# An antibody Fv against the chaperone-modulator protein CbpM

The starting design was an antibody Fv, a heavy chain (HC) paired with a light chain (LC), modelled against Providencia CbpM. All structures and outcomes here were computed, not measured. The binding changes reflect a computational model's prediction of each variant's interface.

Target sequence: MEQFAPLTIVDFCVHTGLIEDELYEIVGLGIVQPIEMNNQWLFDEQSIIIVKRAVRLYHELEIDWPGIAMAINLLDQNEILRRENEILRLQLGRFID

Starting design: VH: EVQLLESGGGLVQPGGSLRLSCAASGFTISSTNMNWVRQAPGKGLEWVSSIGARRGRIYYADSVKGRFTISRDNSKNTLYLQMNSLRAEDTAVYYCAGLLISERSGVWGQGTTVTVSS VL: DIQMTQSPSSLSASVGDRVTITCRSSQRIIRRLNWYQQKPGKAPKLLIFVASLLGSGVPSRFRGSGSETDFTLTISGLQPEDSATYYCQQWGLGIQTFGGGTKVEIK

Predicted complex (target, then binder):
Amino acid sequence: MEQFAPLTIVDFCVHTGLIEDELYEIVGLGIVQPIEMNNQWLFDEQSIIIVKRAVRLYHELEIDWPGIAMAINLLDQNEILRRENEILRLQLGRFID
Amino acid sequence: EVQLLESGGGLVQPGGSLRLSCAASGFTISSTNMNWVRQAPGKGLEWVSSIGARRGRIYYADSVKGRFTISRDNSKNTLYLQMNSLRAEDTAVYYCAGLLISERSGVWGQGTTVTVSS
Amino acid sequence: DIQMTQSPSSLSASVGDRVTITCRSSQRIIRRLNWYQQKPGKAPKLLIFVASLLGSGVPSRFRGSGSETDFTLTISGLQPEDSATYYCQQWGLGIQTFGGGTKVEIK
Repeated sequence: MEQFAPLTIVDFCVHTGLIEDELYEIVGLGIVQPIEMNNQWLFDEQSIIIVKRAVRLYHELEIDWPGIAMAINLLDQNEILRRENEILRLQLGRFID
Repeated sequence: EVQLLESGGGLVQPGGSLRLSCAASGFTISSTNMNWVRQAPGKGLEWVSSIGARRGRIYYADSVKGRFTISRDNSKNTLYLQMNSLRAEDTAVYYCAGLLISERSGVWGQGTTVTVSS
Repeated sequence: DIQMTQSPSSLSASVGDRVTITCRSSQRIIRRLNWYQQKPGKAPKLLIFVASLLGSGVPSRFRGSGSETDFTLTISGLQPEDSATYYCQQWGLGIQTFGGGTKVEIK
């Protein structure tokens, strides 16, 4: 259950389906943040979740990685706004009823 | 081990054409973002063109767009730059370059010189 | 196009000094910046990629930092072999741009 060791670049690419140049690009774009230890990039379980979502969108949308980075940012921003809207609606409903 | 070797430079007249080659060994260019970078005498580095790994997206600097064509031959593991309508300002040393991220290293050739003069 | 403003254009320093070279992009580039060292008559050598990751075989006295628009290359304990020209390079989004270079000379 908690037996996840951080992955190296090579292992992370195998696990996520990226090639190394794609990983380089998505780190540069800020899609994923590596753990920098001893001048190495390591990737934790959260990074796998983040990158698998990004890879799925990449294949589904057939757009480049900069477009995927923008799409992810907009989707996350939309989710934040939807949650805030739900909170405000619940608070407003208390006053209406 | 890992090498890039440029060839095909030389002296050419304005309006002429030249084809540069960059032979790679020790790694696969189809899995690597590959670049051409040039340096005019006494000047800084200038990016010329790139071809992406996998999907092979191609990009050019505005100064060469429409005149230069980047390509690769995966069976020969070789990168090319076809240069047409050459101008005096294209005079430079031309490098090919790539990044090997898992090895934390850049790979650069030693450069090939292109001189465009009457 | 993204402009890369590199400063200073040249500097002169003594062995053992700490030197700092800056690079500023005209647009937000997150971490899409590399640093190169070039000695006369030689191809550039990658020092730092993705703003902060040190290249293989590069001495630990080199350090890259910064993100977004402002980036720094620091050499702590300058050595005679560090006499060279240093370039930053932004990448991604198709178009790539080098900074104008910083020539480092040993006094």

Numbering is sequential along each chain; binder residues carry HC or LC, and unprefixed residues are the target's. The Fv straddled the helix running from E20 to L29, with HC L99, HC I101, LC V50 and LC W91 gathered around Y24. The heavy chain also met the acidic stretch E20 to E22 and reached Y58 and D64, while the light chain covered G28, L29, E36, N39 and W41.

Each variant was made from, and compared with, the best design so far, called the working design.

## The light-chain rim and the E20 contact

For LC I30G + LC L93F, the model expected binding to fall. Glycine gave up the packing of LC I30 on L29 and only grazed G28, while phenylalanine failed to keep the hold of LC L93 on P66. Two hydrophobic contacts went with nothing in return, though their shares could not be separated.

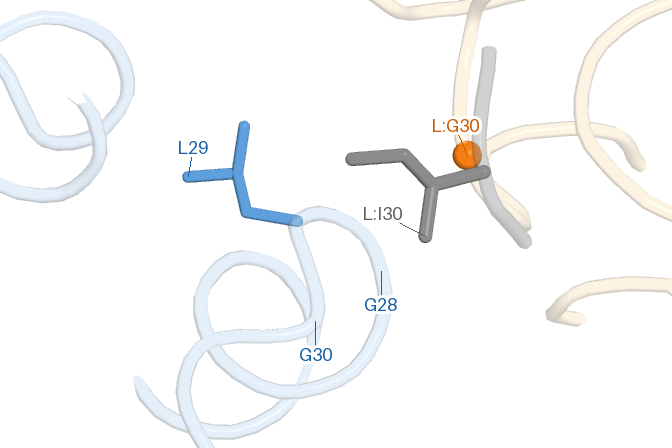
LC I30G near G28 and L29, with the old side chain gray, the new one orange and target residues blue. In every panel, a dashed line is a polar contact in that particular model; the description keeps to bonds found in a majority of the models.

The LC R31Y + LC L54R replacements sharply reduced predicted affinity. LC R31 had made a backbone hydrogen bond with G28 and a salt bridge with E36, and the LC L54 backbone had bonded to N39. Tyrosine cannot form that salt bridge, but the model could not place this variant reliably, leaving the cause open.

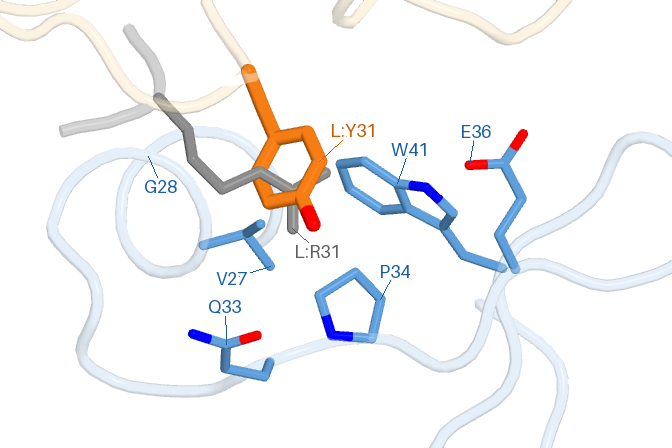
LC R31Y beside V27, G28 and E36.

In predicted binding, the HC S31T + HC S102K variant was impaired. HC T31 skimmed I19 and D21 as serine had. HC K102 kept the backbone bond to E20 but traded the side-chain hydrogen bond for packing. A short hydroxyl may suit that carboxylate better than a long, flexible lysine, despite the favorable charge.

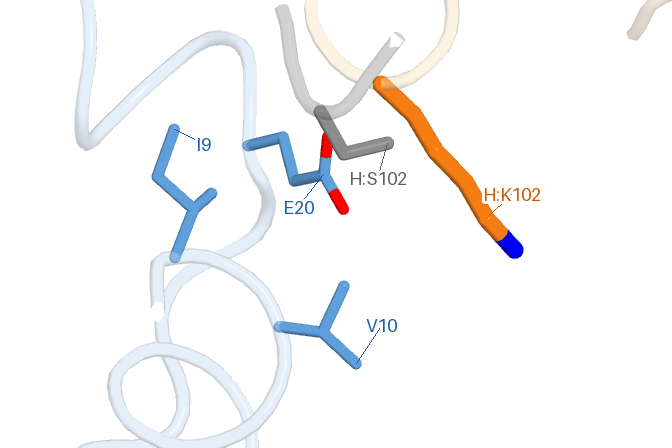
HC S102K with I9, V10 and E20.

With LC N34Y + LC L54F, binding was expected to weaken. LC F54 kept the backbone bond to N39 and added packing there, but LC Y34 lost the asparagine's hydrogen bond to Y24. LC W91 also lost its bond to Y24 and its contact with G28, and HC S102 its side-chain bond to E20. The larger ring may have disturbed the fit around Y24.

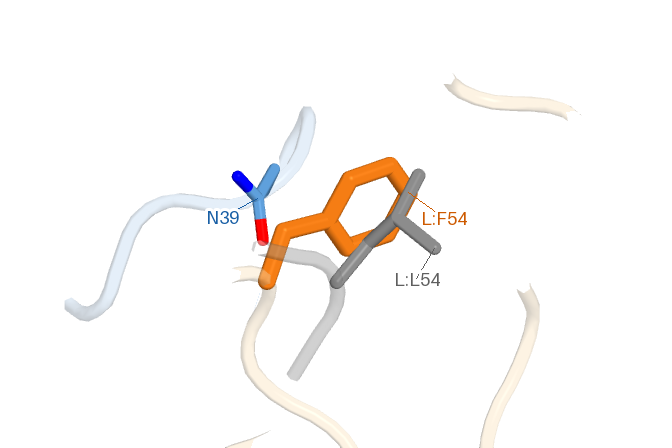
LC L54F next to N39.

## Around D21, E22 and Y58

The HC R54I + LC W91V pair cut predicted affinity severely. HC R54 had lain on I19 and formed a salt bridge with E22; LC W91 had bonded to Y24 and covered Y24, E25 and G28. No trustworthy pose emerged, plausibly because a complementary charge and a broad ring were removed together.

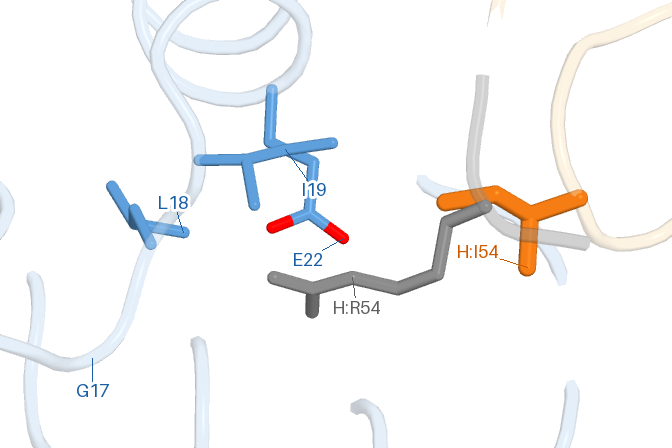
HC R54I near G17, I19 and E22.

Modelled binding of the HC N33D + LC I29F variant was badly impaired. HC N33 had rested on D21 and bonded to it through the backbone, whereas LC I29 only brushed G28. Aspartate beside D21 would invite repulsion, but without a dependable pose the bulkier phenylalanine remained a suspect too.

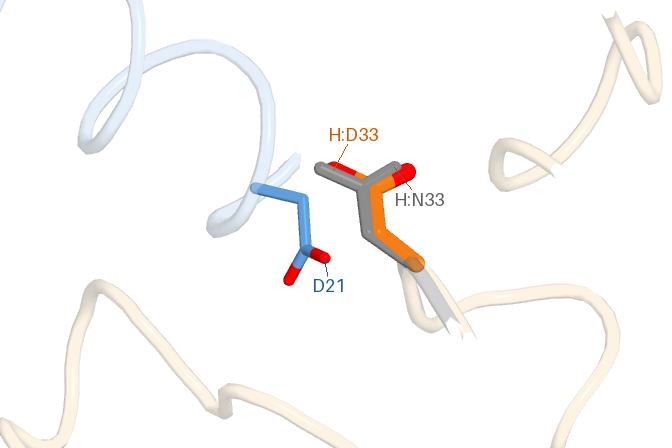
HC N33D beside D21, with the variant superposed on the working design's pose.

For HC T32D + HC R55Q, the model expected a steep fall in binding. HC T32 had sat at the edge of D21, and HC R55 had both packed on and bonded to Y58. The variant's placement was uncertain, although shifting charge toward the negative on so acidic a surface was a likely liability.

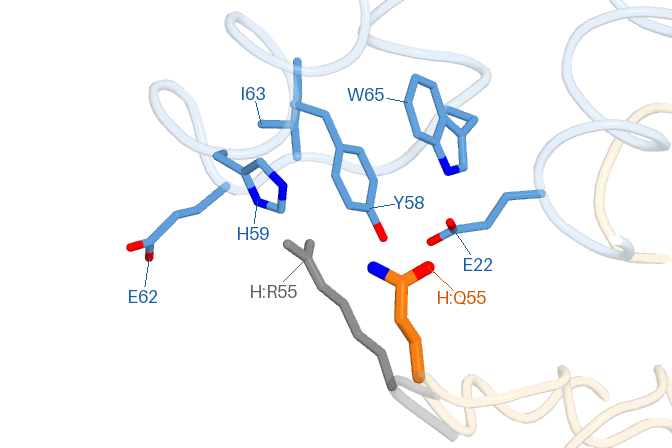
HC R55Q near E22, Y58 and E62, with the variant superposed on the working design's pose.

## The E36 to W41 face and the neighborhood of G28

The HC S105M + LC L53S replacements enhanced predicted affinity. Neither residue at HC 105 made a lasting target contact. LC L53 had packed on N39 and W41, whereas serine hydrogen-bonded to E36 and W41, suggesting that this partly polar patch welcomes a small hydroxyl.

The surroundings rearranged too. HC R104 gained a salt bridge with E36 and packing on N39, and HC S102 reached I9, while LC R31 and LC S52 released E36 and LC L54 lost its bond to N39. Both replacements entered the working design, neither having been tested alone.

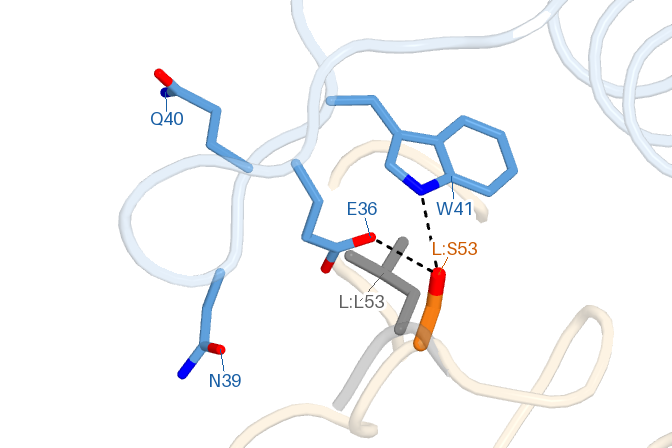
LC L53S among E36, N39 and W41.

Predicted binding of the HC R55T + LC R31Q variant was heavily impaired. LC R31 had been bonding to Q33 and the backbones of V27, G28 and V32. The Fv now adopted a different pose, with LC Q31 against I9 and Q40 and bonded to the W41 backbone. HC T55 kept only a backbone bond to Y58, losing the arginine's packing.

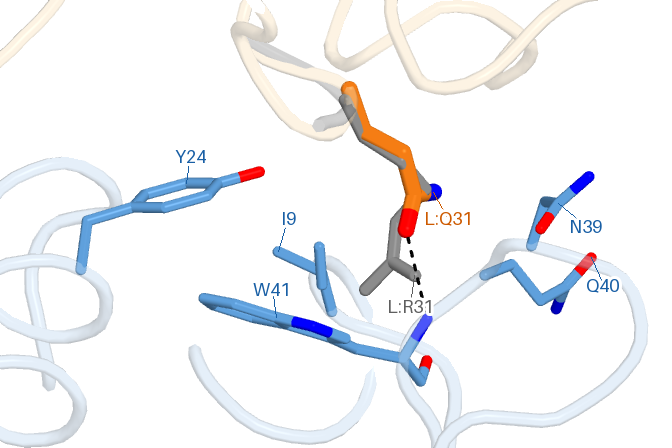
LC R31Q with I9, Q40 and W41, the previous binder superposed on the variant's pose.

For LC R31Q + LC L54F, the model expected binding to drop. The pose again changed, with glutamine making the same new contacts, and LC F54 lost even the leucine's glancing approach to E36 and N39. Since both displaced variants shared LC R31Q, the arginine probably helped hold the light chain over G28.

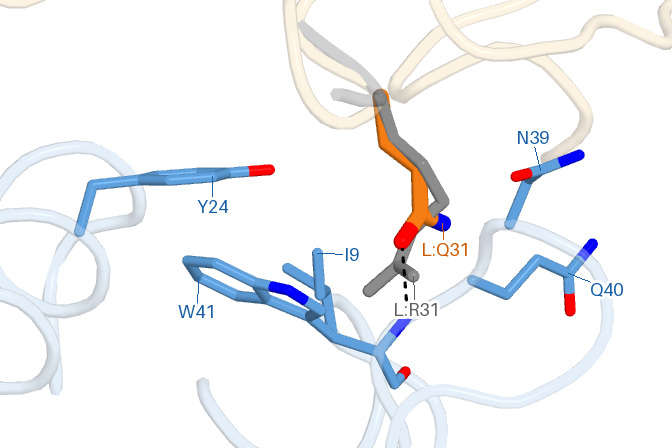
LC R31Q near I9, Q40 and W41, with the previous binder overlaid on the variant's pose.

## D21, Y58 and the cluster around Y24

The HC N33T + HC R55F pair raised predicted affinity. Threonine kept the backbone bond to D21 and added one from its side chain; HC T32 also bonded to D21, and HC A53 packed against it. HC F55 lay on Y58 without the arginine's hydrogen bonds, so packing there seemed to matter more than charge.

HC I101 gained contact with I9 and left D21, HC R54 lost some packing on E22, and HC R57 lost its salt bridge with D64. Both replacements were carried forward, with the credit undivided.

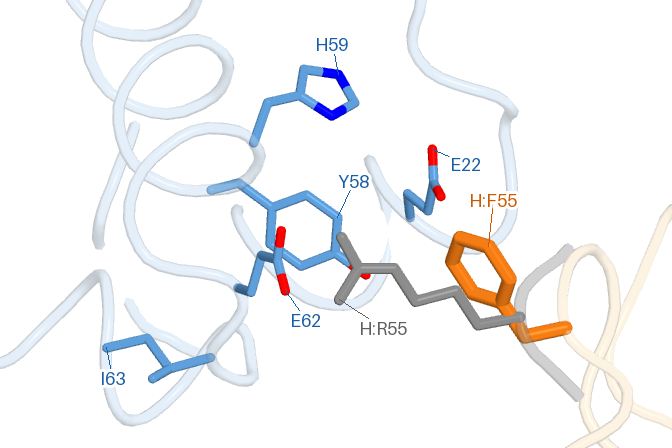
HC R55F beside Y58, H59 and E62.

In the model, binding of the LC S53K + LC W91G variant was severely impaired. No reliable pose was found. Lysine removed the hydroxyl that had bonded to E36 and W41, and glycine removed the entire ring that had covered Y24, E25 and G28. Either could have been costly.

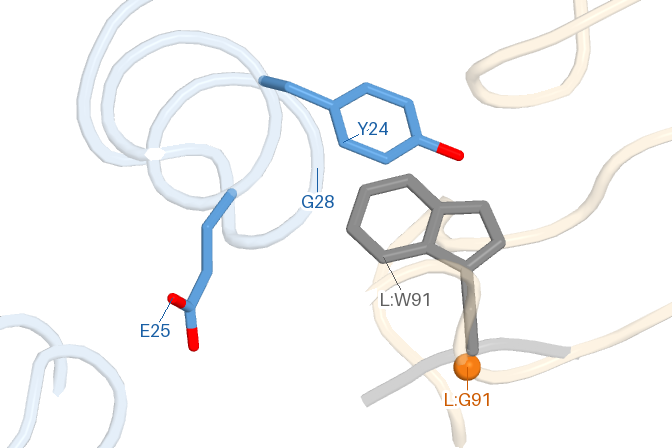
LC W91G at Y24, E25 and G28, with the variant superposed on the working design's pose.

For HC I101L + LC W91F, the model expected binding to rise. Leucine retained the isoleucine's contacts with I9, E20, L23 and Y24 and also reached W41. LC F91 packed only on Y24, so the tryptophan's hydrogen bond and wider footprint were apparently dispensable when an aromatic ring remained. Both replacements joined the working design.

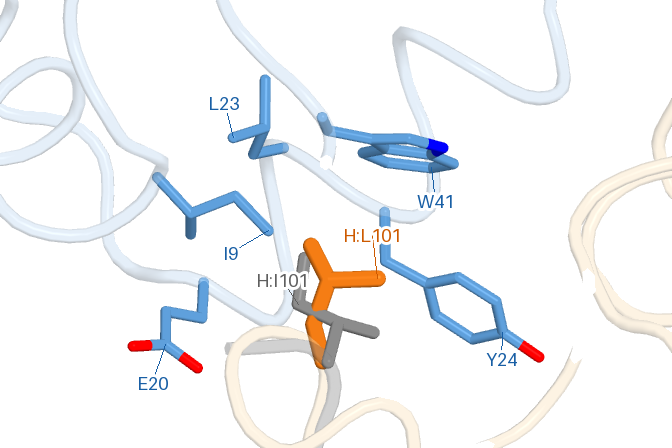
HC I101L among I9, E20, L23, Y24 and W41.

The HC S31Y + HC L101I replacements lowered predicted affinity. HC Y31 stayed at the fringe of D21, and the restored isoleucine touched the same five residues as leucine, including W41. The one clear loss was the bond from HC T32 to D21, perhaps disturbed by the neighboring tyrosine. The contacts did not explain any preference for leucine.

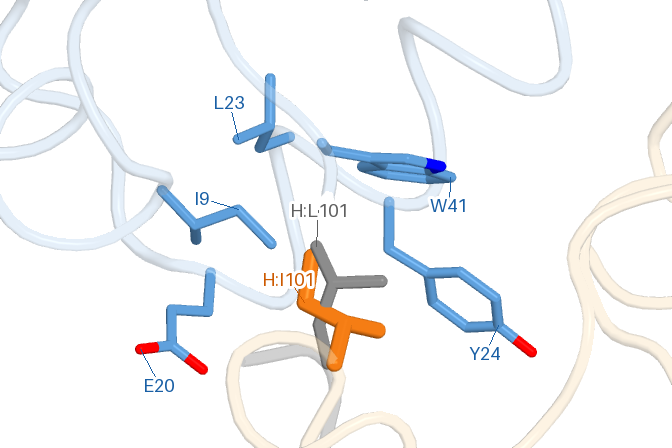
HC L101I with I9, E20, L23, Y24 and W41.

## The acidic stretch and the edges of the site

Computed binding of the HC T32I + HC R54N variant was weaker. Isoleucine has no hydroxyl and lost the bond to D21. Asparagine merely grazed I19, where arginine had packed on it, bonded to the G17 backbone and paired with E22. Both losses suggested a need for well-placed donors along this acidic stretch.

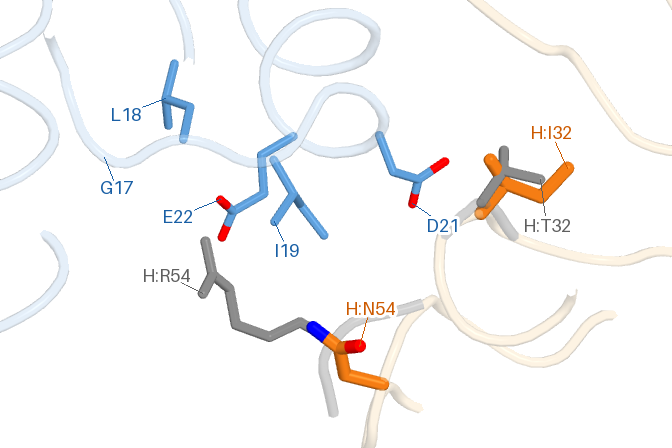
HC R54N and HC T32I near G17, I19, D21 and E22.

With HC S102D + LC F91L, binding was expected to fall sharply. The pose shifted, and neither new residue kept a stable contact. Serine had bonded to E20 and touched I9, while phenylalanine had packed on Y24. Aspartate would likely repel E20, and leucine became the third nonaromatic residue at LC 91 to accompany a large predicted loss.

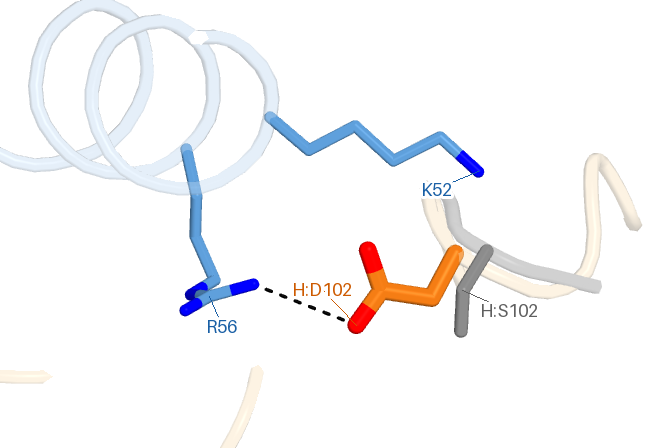
HC S102D with K52 and R56, the previous binder superposed on the variant's pose.

The HC T33Y + LC L93Q pair reduced predicted affinity. LC Q93 kept the leucine's backbone bond to E25 and added packing on E25 and D64. HC Y33 kept its backbone bond to D21 but swapped the side-chain bond for packing, and both HC T32 and HC A53 lost their hold on D21. The ring was probably too large for that close arrangement.

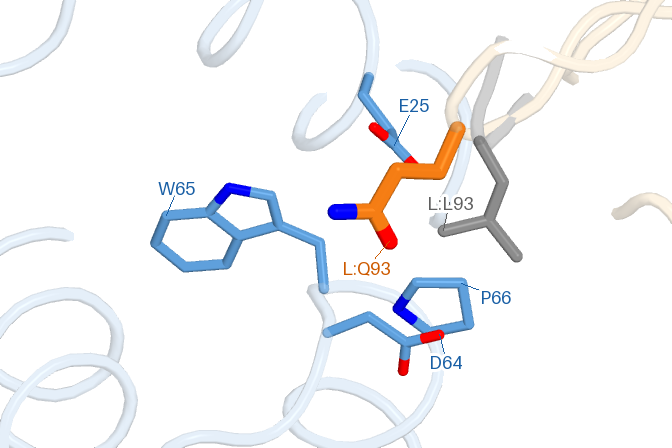
LC L93Q near E25, D64 and P66.

Predicted binding of the LC I30G + LC R31K variant was essentially unchanged, and the working design was kept. Glycine again gave up L29, while lysine preserved both the backbone bond and the packing at G28. A long, basic residue thus seemed sufficient at LC 31. The tolerance of glycine also hinted that LC L93F lay behind the first variant's loss, although the background had since changed.

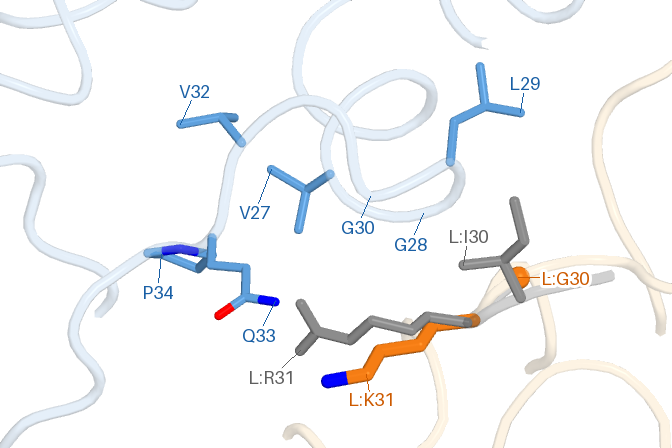
LC R31K and LC I30G beside V27, G28 and L29.

## The interface as a whole

The best design overall carried HC N33T + HC R55F + HC I101L + HC S105M + LC L53S + LC W91F. Its predicted binding was far better than that of the starting design, and its interface was modelled with confidence.

Final design: VH: EVQLLESGGGLVQPGGSLRLSCAASGFTISSTTMNWVRQAPGKGLEWVSSIGARFGRIYYADSVKGRFTISRDNSKNTLYLQMNSLRAEDTAVYYCAGLLLSERMGVWGQGTTVTVSS VL: DIQMTQSPSSLSASVGDRVTITCRSSQRIIRRLNWYQQKPGKAPKLLIFVASSLGSGVPSRFRGSGSETDFTLTISGLQPEDSATYYCQQFGLGIQTFGGGTKVEIK

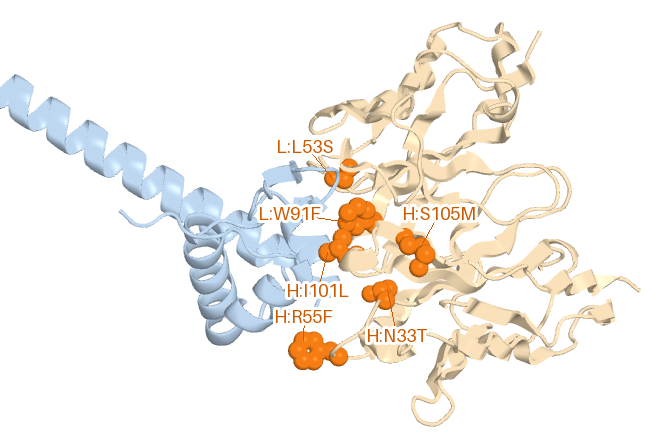
The final complex, with the target pale blue, the binder pale orange and side chains that differ from the start as orange spheres.

Because replacements always came in pairs, preferences at single positions remain inferences. The predictions favored a hydrophobic cluster around Y24 and W41, with an aromatic ring at LC 91, leucine at HC 101, and support from HC L99, LC F49 and LC V50. Asparagine at LC 34 supplied a hydrogen bond to Y24.

Around that center, they favored small hydroxyl side chains facing carboxylates: threonines at HC 32 and HC 33 for D21, serine at HC 102 for E20, and serine at LC 53 for E36 and W41. The periphery suited arginine at HC 54 for E22, phenylalanine at HC 55 against Y58, and arginine or lysine at LC 31 over G28.

The changes to avoid, on these predictions, were acidic residues facing E20 or D21, bulky replacements for the small hydrogen-bonding side chains, loss of the basic residues at HC 54 or LC 31, and a nonaromatic residue at LC 91.